# Shaping a two-helix minibinder against a ribosome hibernation promoting factor

The target, ribosome hibernation promoting factor from Rhodobacterales (possibly one domain of it): MRYQISGKQIDIGEALQTHVQQELGAAVGKYAERPTDAQVVFSKSGHEFVCEATVHLSTGLNASAKAHSNEIYSAFDACCEKMEKQLRRYKRRLKDHHQTRAEPVELFGASSYILASTDDSDAQEPETLQPMIIAEMQTKIATLSVGEAVMQMELAGSPVLVFRKEGNEGLNVVYRREDGNIGWIDP

The starting binder, 66 residues long: SRDEEIFEMLIEAKAKLDRLANRLAKLLDKGDGGENNEEARRLIIKLARQQIYMEALREELRRRNQ

A model of the two together, with the target as the first chain:
Amino acid sequence: MRYQISGKQIDIGEALQTHVQQELGAAVGKYAERPTDAQVVFSKSGHEFVCEATVHLSTGLNASAKAHSNEIYSAFDACCEKMEKQLRRYKRRLKDHHQTRAEPVELFGASSYILASTDDSDAQEPETLQPMIIAEMQTKIATLSVGEAVMQMELAGSPVLVFRKEGNEGLNVVYRREDGNIGWIDP
Amino acid sequence: SRDEEIFEMLIEAKAKLDRLANRLAKLLDKGDGGENNEEARRLIIKLARQQIYMEALREELRRRNQ
């Protein structure tokens, strides 16, 4: 796995970089995934250090975690623990279910997106960019079951995930409700 | 630097993603009426674009650190 370890307006010492590579590498390796790269970014917010880690998996998935602390090593250690928990949870779900798919899919209903954008004055997007945006949607938004979408949303540490639903391939959304339950939007 | 610019863009993009997600959730919790379906569809498209945009920014950071 290749590491990119950087600091936003702070120096990152060699000892910290070695610690990150050893600990994050160990956490990722426990789950027998084929990671390709890891990005770890340190920054400062007020009096605290912030650590954000993203691990890219060979399946095209991103695992992400973020933590903060008064000490930079502690910020990373907390971030790494969150990352490990997310990866562990994801591996358990894969073990209980067969992998259903690995390929990105075309965005069906691309014409309906264009119609919605052109019919809606709220969509003040440059016309020259819409075809590129549609092409990116077709290649960048995965077709998933709802269960897979929830699993990937949790793995990425995101409050929301947009995906194409298996069967009809329409854009769907999963999100974490304020009550902690999962919401699913099937427009 | 360019890296700092991309990091700031990621922070802003995440804040916008959170706001769009909250708007969509509130719209749907208010009701499942048909009149809100068009606004919901517009928000879903904006969320999809924001999601793609954030991934592009992360990919650029990876490329620049090679």

The site spanned several target strands, carrying Val41, Val160, Val162, Val173 and Ile185, and a target helix carrying Met137 and Lys140. The binder's first helix lay against Val41, Val160 and Ile185, while its second ran from Val173 past Met137 to Gln4.

Every structure and binding effect described here was computed, not measured. Each variant was built on the incumbent, the best design up to that point, and compared with it.

## 1. Leu17 to Phe, Asn65 to Ala

With Leu17 changed to Phe and Asn65 to Ala, predicted affinity was essentially unchanged. Leu17 had packed against target Val160, which the larger ring only grazed. Ala65 gave up packing on target Gln4 but hydrogen-bonded through its backbone to target Arg2. The starting design remained the incumbent.

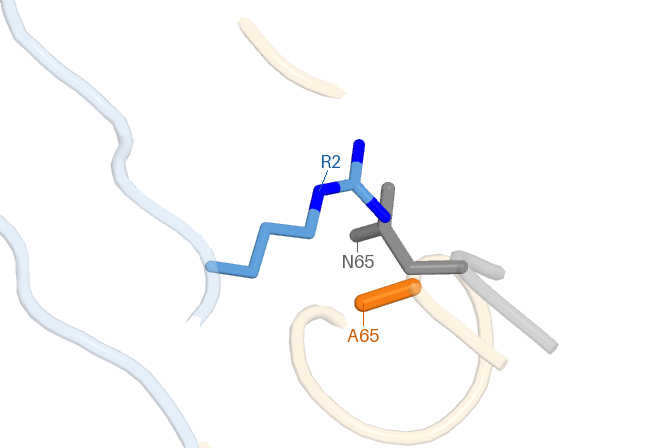
Asn65 to Ala near target Arg2, with the old binder overlaid on the new pose, the old side chain gray, the new one orange and target residues blue. Each close-up shows one of several predicted models, with close polar atoms joined by dashes; some don't hold up in repeat predictions, and the text doesn't count them.

## 2. Glu38 to Pro, Leu61 to Val

Substituting Pro for Glu38 and Val for Leu61 was predicted to stabilize the complex. Neither residue at position 38 made lasting target contact, and Val61, like the leucine, only brushed target Gln39. The binder shifted, adding packing from its Leu47 to target Val162 and its Arg58 to target Asn62. Proline near the start of a helix can restrain the backbone, a possible but untested explanation. Both substitutions were kept.

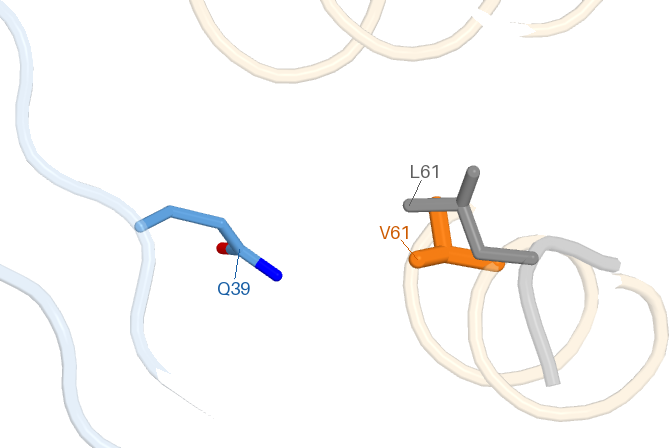
Leu61 to Val beside target Gln39, with the old binder overlaid on the new pose.

## 3. Phe7 to Ile, Leu28 to Val

The variant with Phe7 to Ile and Leu28 to Val scored above the incumbent. Phe7 had covered target Gln4, Ser6, Gln39 and Val41, whereas Ile7 kept only Val41. Val28 retained target Ile185 but let go of Tyr175. Meanwhile, binder Leu17 and Leu24 gained packing on target Val160 and Ile185, and binder Asp18 moved away from the like-charged target Glu52. Smaller side chains may have let the first helix seat better. Both were carried forward.

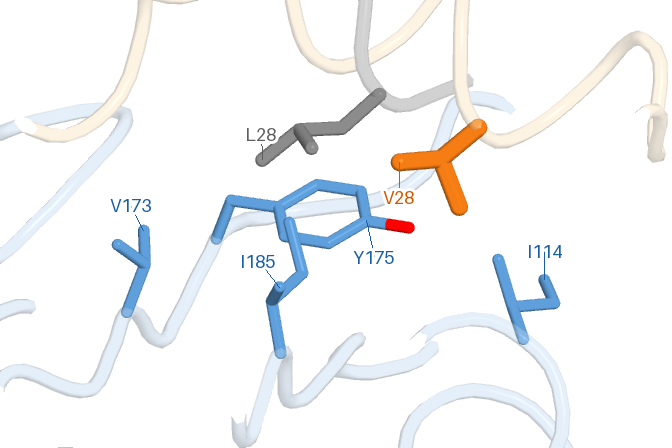
Leu28 to Val among target Val173, Tyr175 and Ile185.

## 4. Ile44 to Leu, Arg49 to Lys, Ile52 to Leu, Glu55 to Ser

Predicted affinity fell sharply when Ile44 became Leu, Arg49 Lys, Ile52 Leu and Glu55 Ser. Position 44 traded target Val173 for Pro187, position 52 lost target Glu136, and Ser55 lacked the glutamate's hydrogen bond to target Asn62. A new salt bridge from Lys49 to target Glu125 apparently could not compensate. No single substitution could be blamed, and all were dropped.

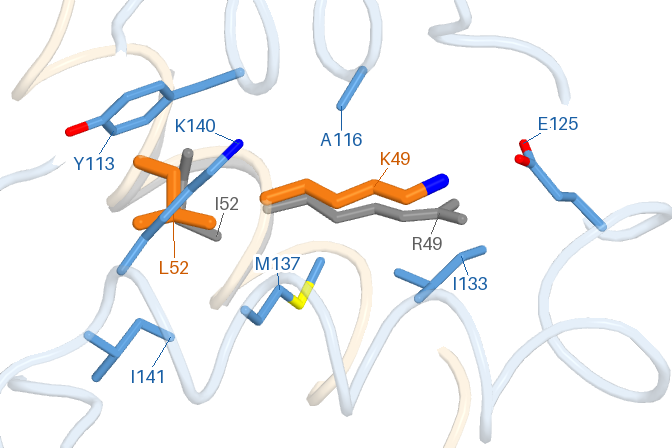
Ile52 to Leu and Arg49 to Lys, with target Glu125, Met137, Lys140 and Ile141.

## 5. Ala48 to Arg, Arg49 to Leu

Ala48 to Arg with Arg49 to Leu was predicted to bind far worse, and both were discarded. The complex could not be modelled reliably, so the new contacts were unknown. Ala48 had sat just within reach of target Met137, Ile141, Val162 and Leu171. A long, charged arginine probably fitted that hydrophobic space poorly, although Leu49 may also have contributed.

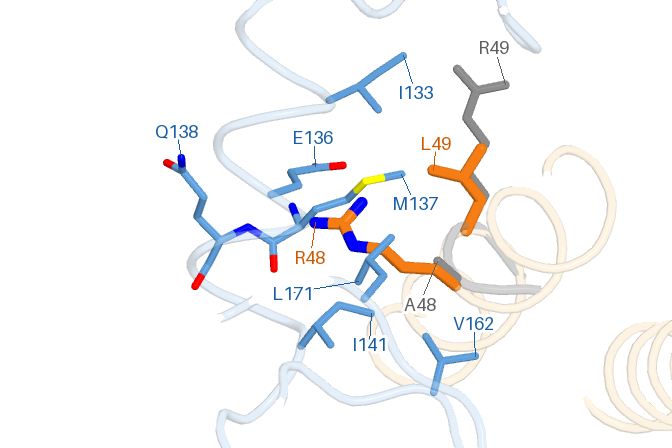
Ala48 to Arg and Arg49 to Leu, overlaid on the earlier design's pose beside target Met137, Ile141, Val162 and Leu171.

## 6. Asn36 to Asp, Asn37 to Asp

Changing both Asn36 and Asn37 to Asp left predicted affinity about level. These binder loop residues had only skimmed target Thr118, and the aspartates made no persistent contact. The added charge seemed to lie too far from the interface to matter. The incumbent stood.

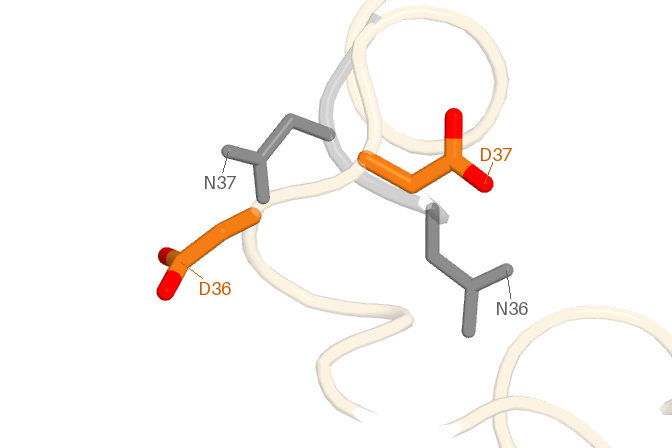
Asn36 to Asp and Asn37 to Asp, with the old binder overlaid on the new pose and no target residue close enough to draw.

## 7. Ile52 to Lys, Val61 to His

Ile52 to Lys together with Val61 to His scored far below the incumbent. Lys52 hydrogen-bonded to the backbone of target Lys140 but lost isoleucine's packing on Glu136 and Met137. His61 gained a hydrogen bond to target Gln39, while binder Glu55 lost its bond to target Asn62. As in variant 4, reduced packing at position 52 accompanied the decline, suggesting that isoleucine's branched shape suited the target helix. Neither substitution was kept.

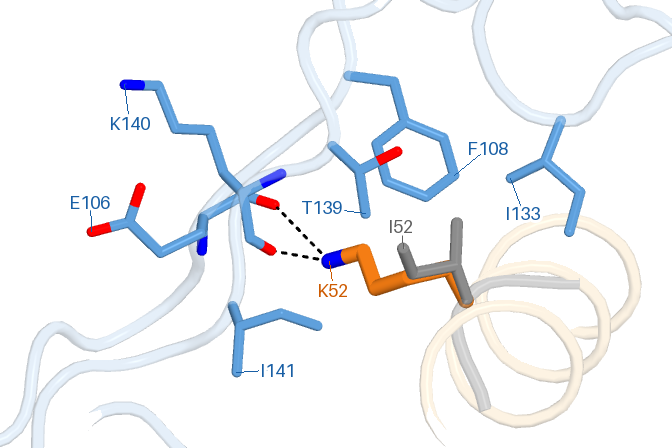
Ile52 to Lys near target Lys140 and Ile141, with the old binder overlaid on the new pose.

## 8. Arg41 to Lys, Gln51 to Lys

Lysines in place of Arg41 and Gln51 were predicted to destabilize the complex severely. Position 41 had no regular target contact either way. Gln51, however, had packed on target Val162 and hydrogen-bonded to its backbone, and Lys51 did neither, resting on target Ile141 instead. Binder Leu17 and Leu47 also came off target Val160. The lost hydrogen bond was a plausible cause, and the pair was set aside.

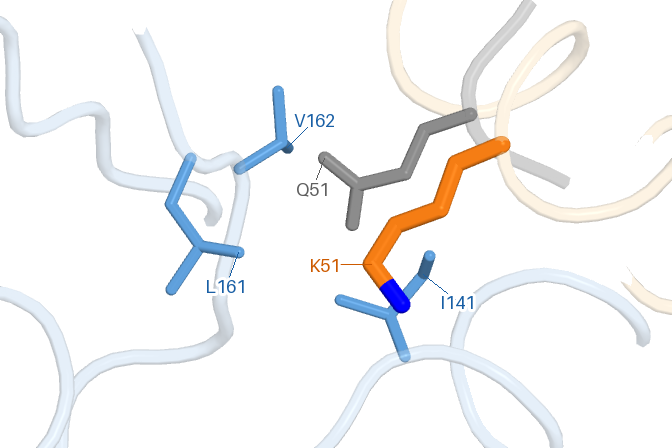
Gln51 to Lys beside target Ile141, Leu161 and Val162.

## 9. Ile45 to Glu

Ile45 to Glu, on its own, scored about the same as the incumbent. Isoleucine had packed against target Met137, and glutamate kept only a glancing contact. That packing therefore looked dispensable, as might be expected at the rim of an interface. The incumbent was retained.

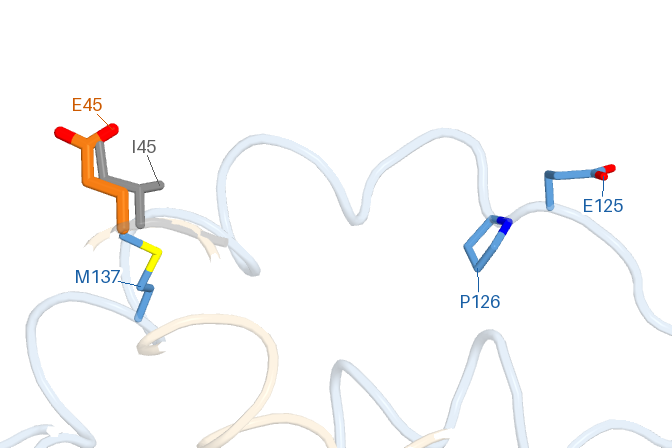
Ile45 to Glu near target Glu125, Pro126 and Met137.

## 10. Gln51 to Met

Replacing Gln51 with Met made predicted affinity fall steeply. Methionine packed on target Leu161 and Val162, but the hydrogen bond to the Val162 backbone disappeared. This single substitution supported the inference from variant 8: the target's backbone seemed to need glutamine's amide as a partner, and extra hydrophobic contact could not stand in for it. Gln51 stayed.

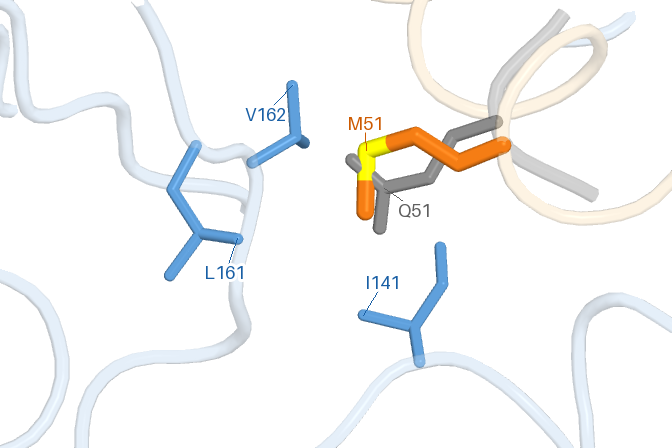
Gln51 to Met beside target Ile141, Leu161 and Val162.

## 11. Asn37 to His, Lys46 to Tyr

Asn37 to His and Lys46 to Tyr made little difference to predicted binding. His37 packed on target Ile114 and Tyr46 on target Ala123, where the earlier residues had made little or no contact. These additions lay outside the main site and apparently contributed little. Neither was adopted.

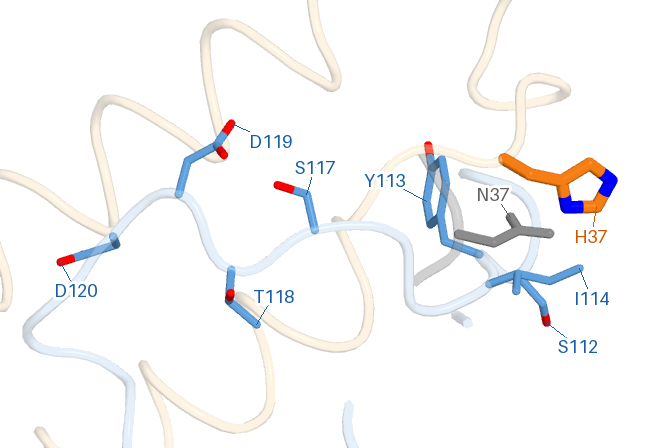
Asn37 to His near target Ile114 and Thr118.

## 12. Glu8 to Asp

Shortening Glu8 to Asp raised predicted affinity. Both acids formed a salt bridge with target Lys8, although only glutamate also packed against it. As the pose shifted, binder Ala48 gained packing on target Met137 and binder Arg49 on target Ile133. The same gains had brought no benefit in variant 6, so the contacts did not clearly explain this result. The Asp8 variant became the incumbent.

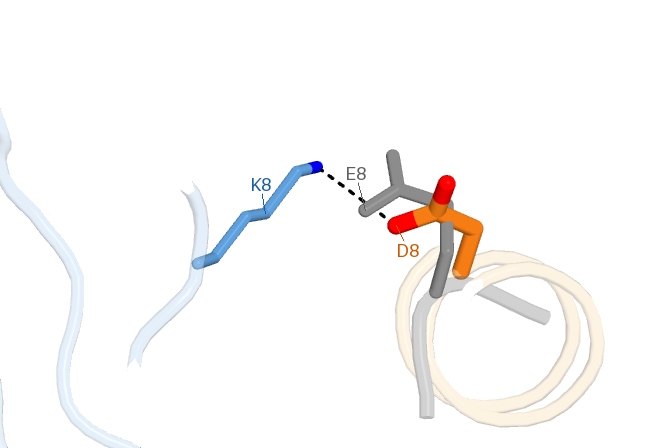
Glu8 to Asp beside target Lys8.

## 13. Val61 to Leu

Returning Val61 to Leu gave a variant that scored level with the incumbent. Leucine packed on target Gln39, which valine had only brushed, while binder Lys14 lost its packing on target Glu52. This hinted that Pro38 mattered more than Val61 in variant 2, though the design had changed since then. Val61 remained.

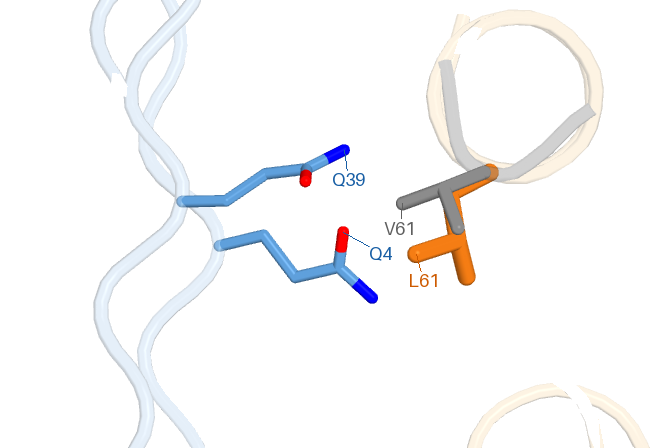
Val61 to Leu near target Gln4 and Gln39.

## 14. Asp8 to Tyr, Asn22 to Glu, Asn37 to Arg, Ile45 to Glu

Combining Asp8 to Tyr, Asn22 to Glu, Asn37 to Arg and Ile45 to Glu was predicted to improve binding. Tyr8 exchanged the salt bridge for packing on target Lys8 and Val41 and a hydrogen bond to the backbone of target Gly7. Binder Ile7 moved from target Val41 to Gln4 and Gln39. The other three new residues made no sustained target contact. Tyrosine, which offers both a ring and a hydroxyl, was thus a likely contributor, but it was never tested alone. All four were carried forward.

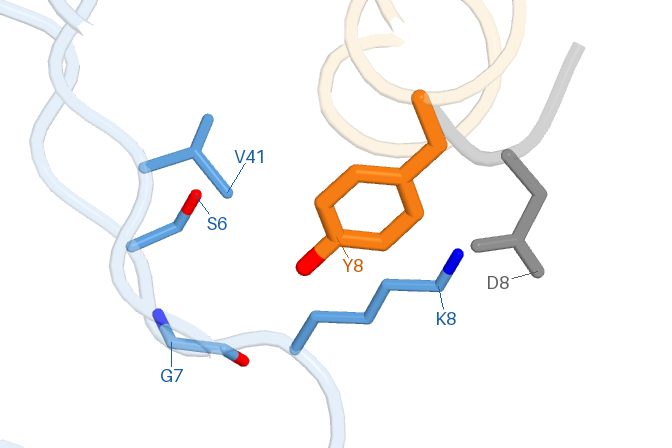
Asp8 to Tyr among target Ser6, Gly7, Lys8 and Val41.

## 15. Ala21 to Phe

Ala21 to Phe was predicted to bind much worse. The ring kept alanine's contacts with target Pro159 and Val160 and added Tyr175. However, the binder shifted, and its Ile7, Lys14 and Asp18 lost contacts with target Gln39, Thr54 and Pro159, respectively. The bulk probably levered the first helix out of place. Ala21 was kept.

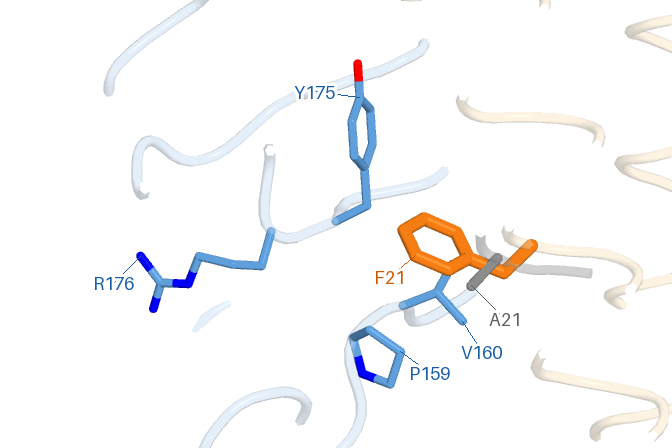
Ala21 to Phe against target Pro159, Val160 and Tyr175.

## 16. Leu24 to Ala, Glu35 to Gln

With Leu24 changed to Ala and Glu35 to Gln, the variant scored far below the incumbent. Leu24 had packed on target Ile185, which alanine scarcely reached, and Gln35 lost glutamate's faint contact with the same residue. Uncovering this hydrophobic spot was the likely cost, though the two substitutions were not separated. Both were dropped.

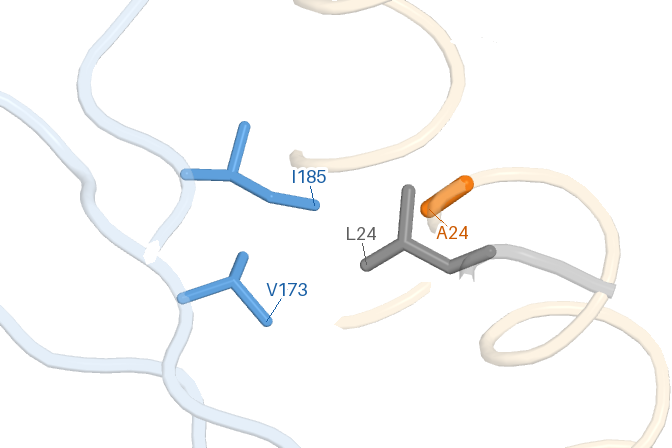
Leu24 to Ala near target Val173 and Ile185.

## What the target wants from a binder

Variant 14 was the best design overall, with a confidently modelled interface and a predicted affinity far above that of the start.

Its sequence: SRDEEIIYMLIEAKAKLDRLAERLAKLVDKGDGGENRPEARRLIEKLARQQIYMEALREEVRRRNQ

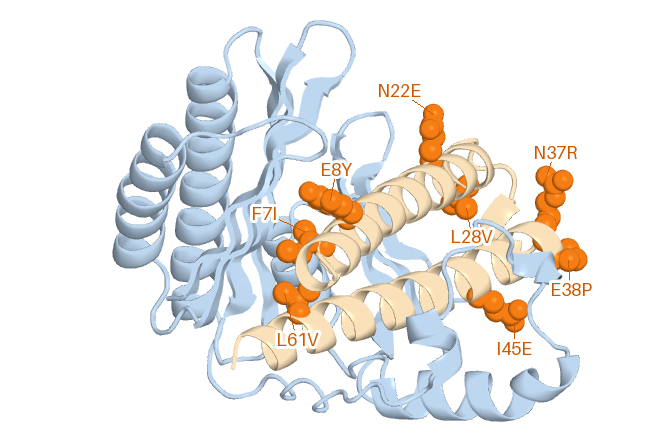
The final complex, with the target pale blue, the binder pale orange and side chains that differ from the start as orange spheres.

The predictions favored hydrophobic side chains sized to their places. On the binder, that meant Leu17 and Leu47 against target Val160, a small Ala21 beside target Pro159, Leu24 and Val28 over target Ile185, Ile44 on target Val173, and Ile52 against the target helix around Met137. Several of these were tested only in combination, and Leu47 was never varied.

Among the binder's polar residues, Gln51 had the clearest support, through its hydrogen bond to the backbone of target Val162. The best design also placed Tyr8 against target Gly7, Lys8 and Val41, and formed salt bridges from binder Glu12, Lys14 and Asp29 to target Lys8, Glu52 and Arg177. Binder positions 36, 37, 45 and 46 appeared tolerant.

The predictions argued against replacing Gln51 or putting bulk at position 21 and, less directly, against trimming Leu24 or introducing long positive side chains at positions 48 and 52. They favored preserving the fit of both helices over adding contacts at the edges.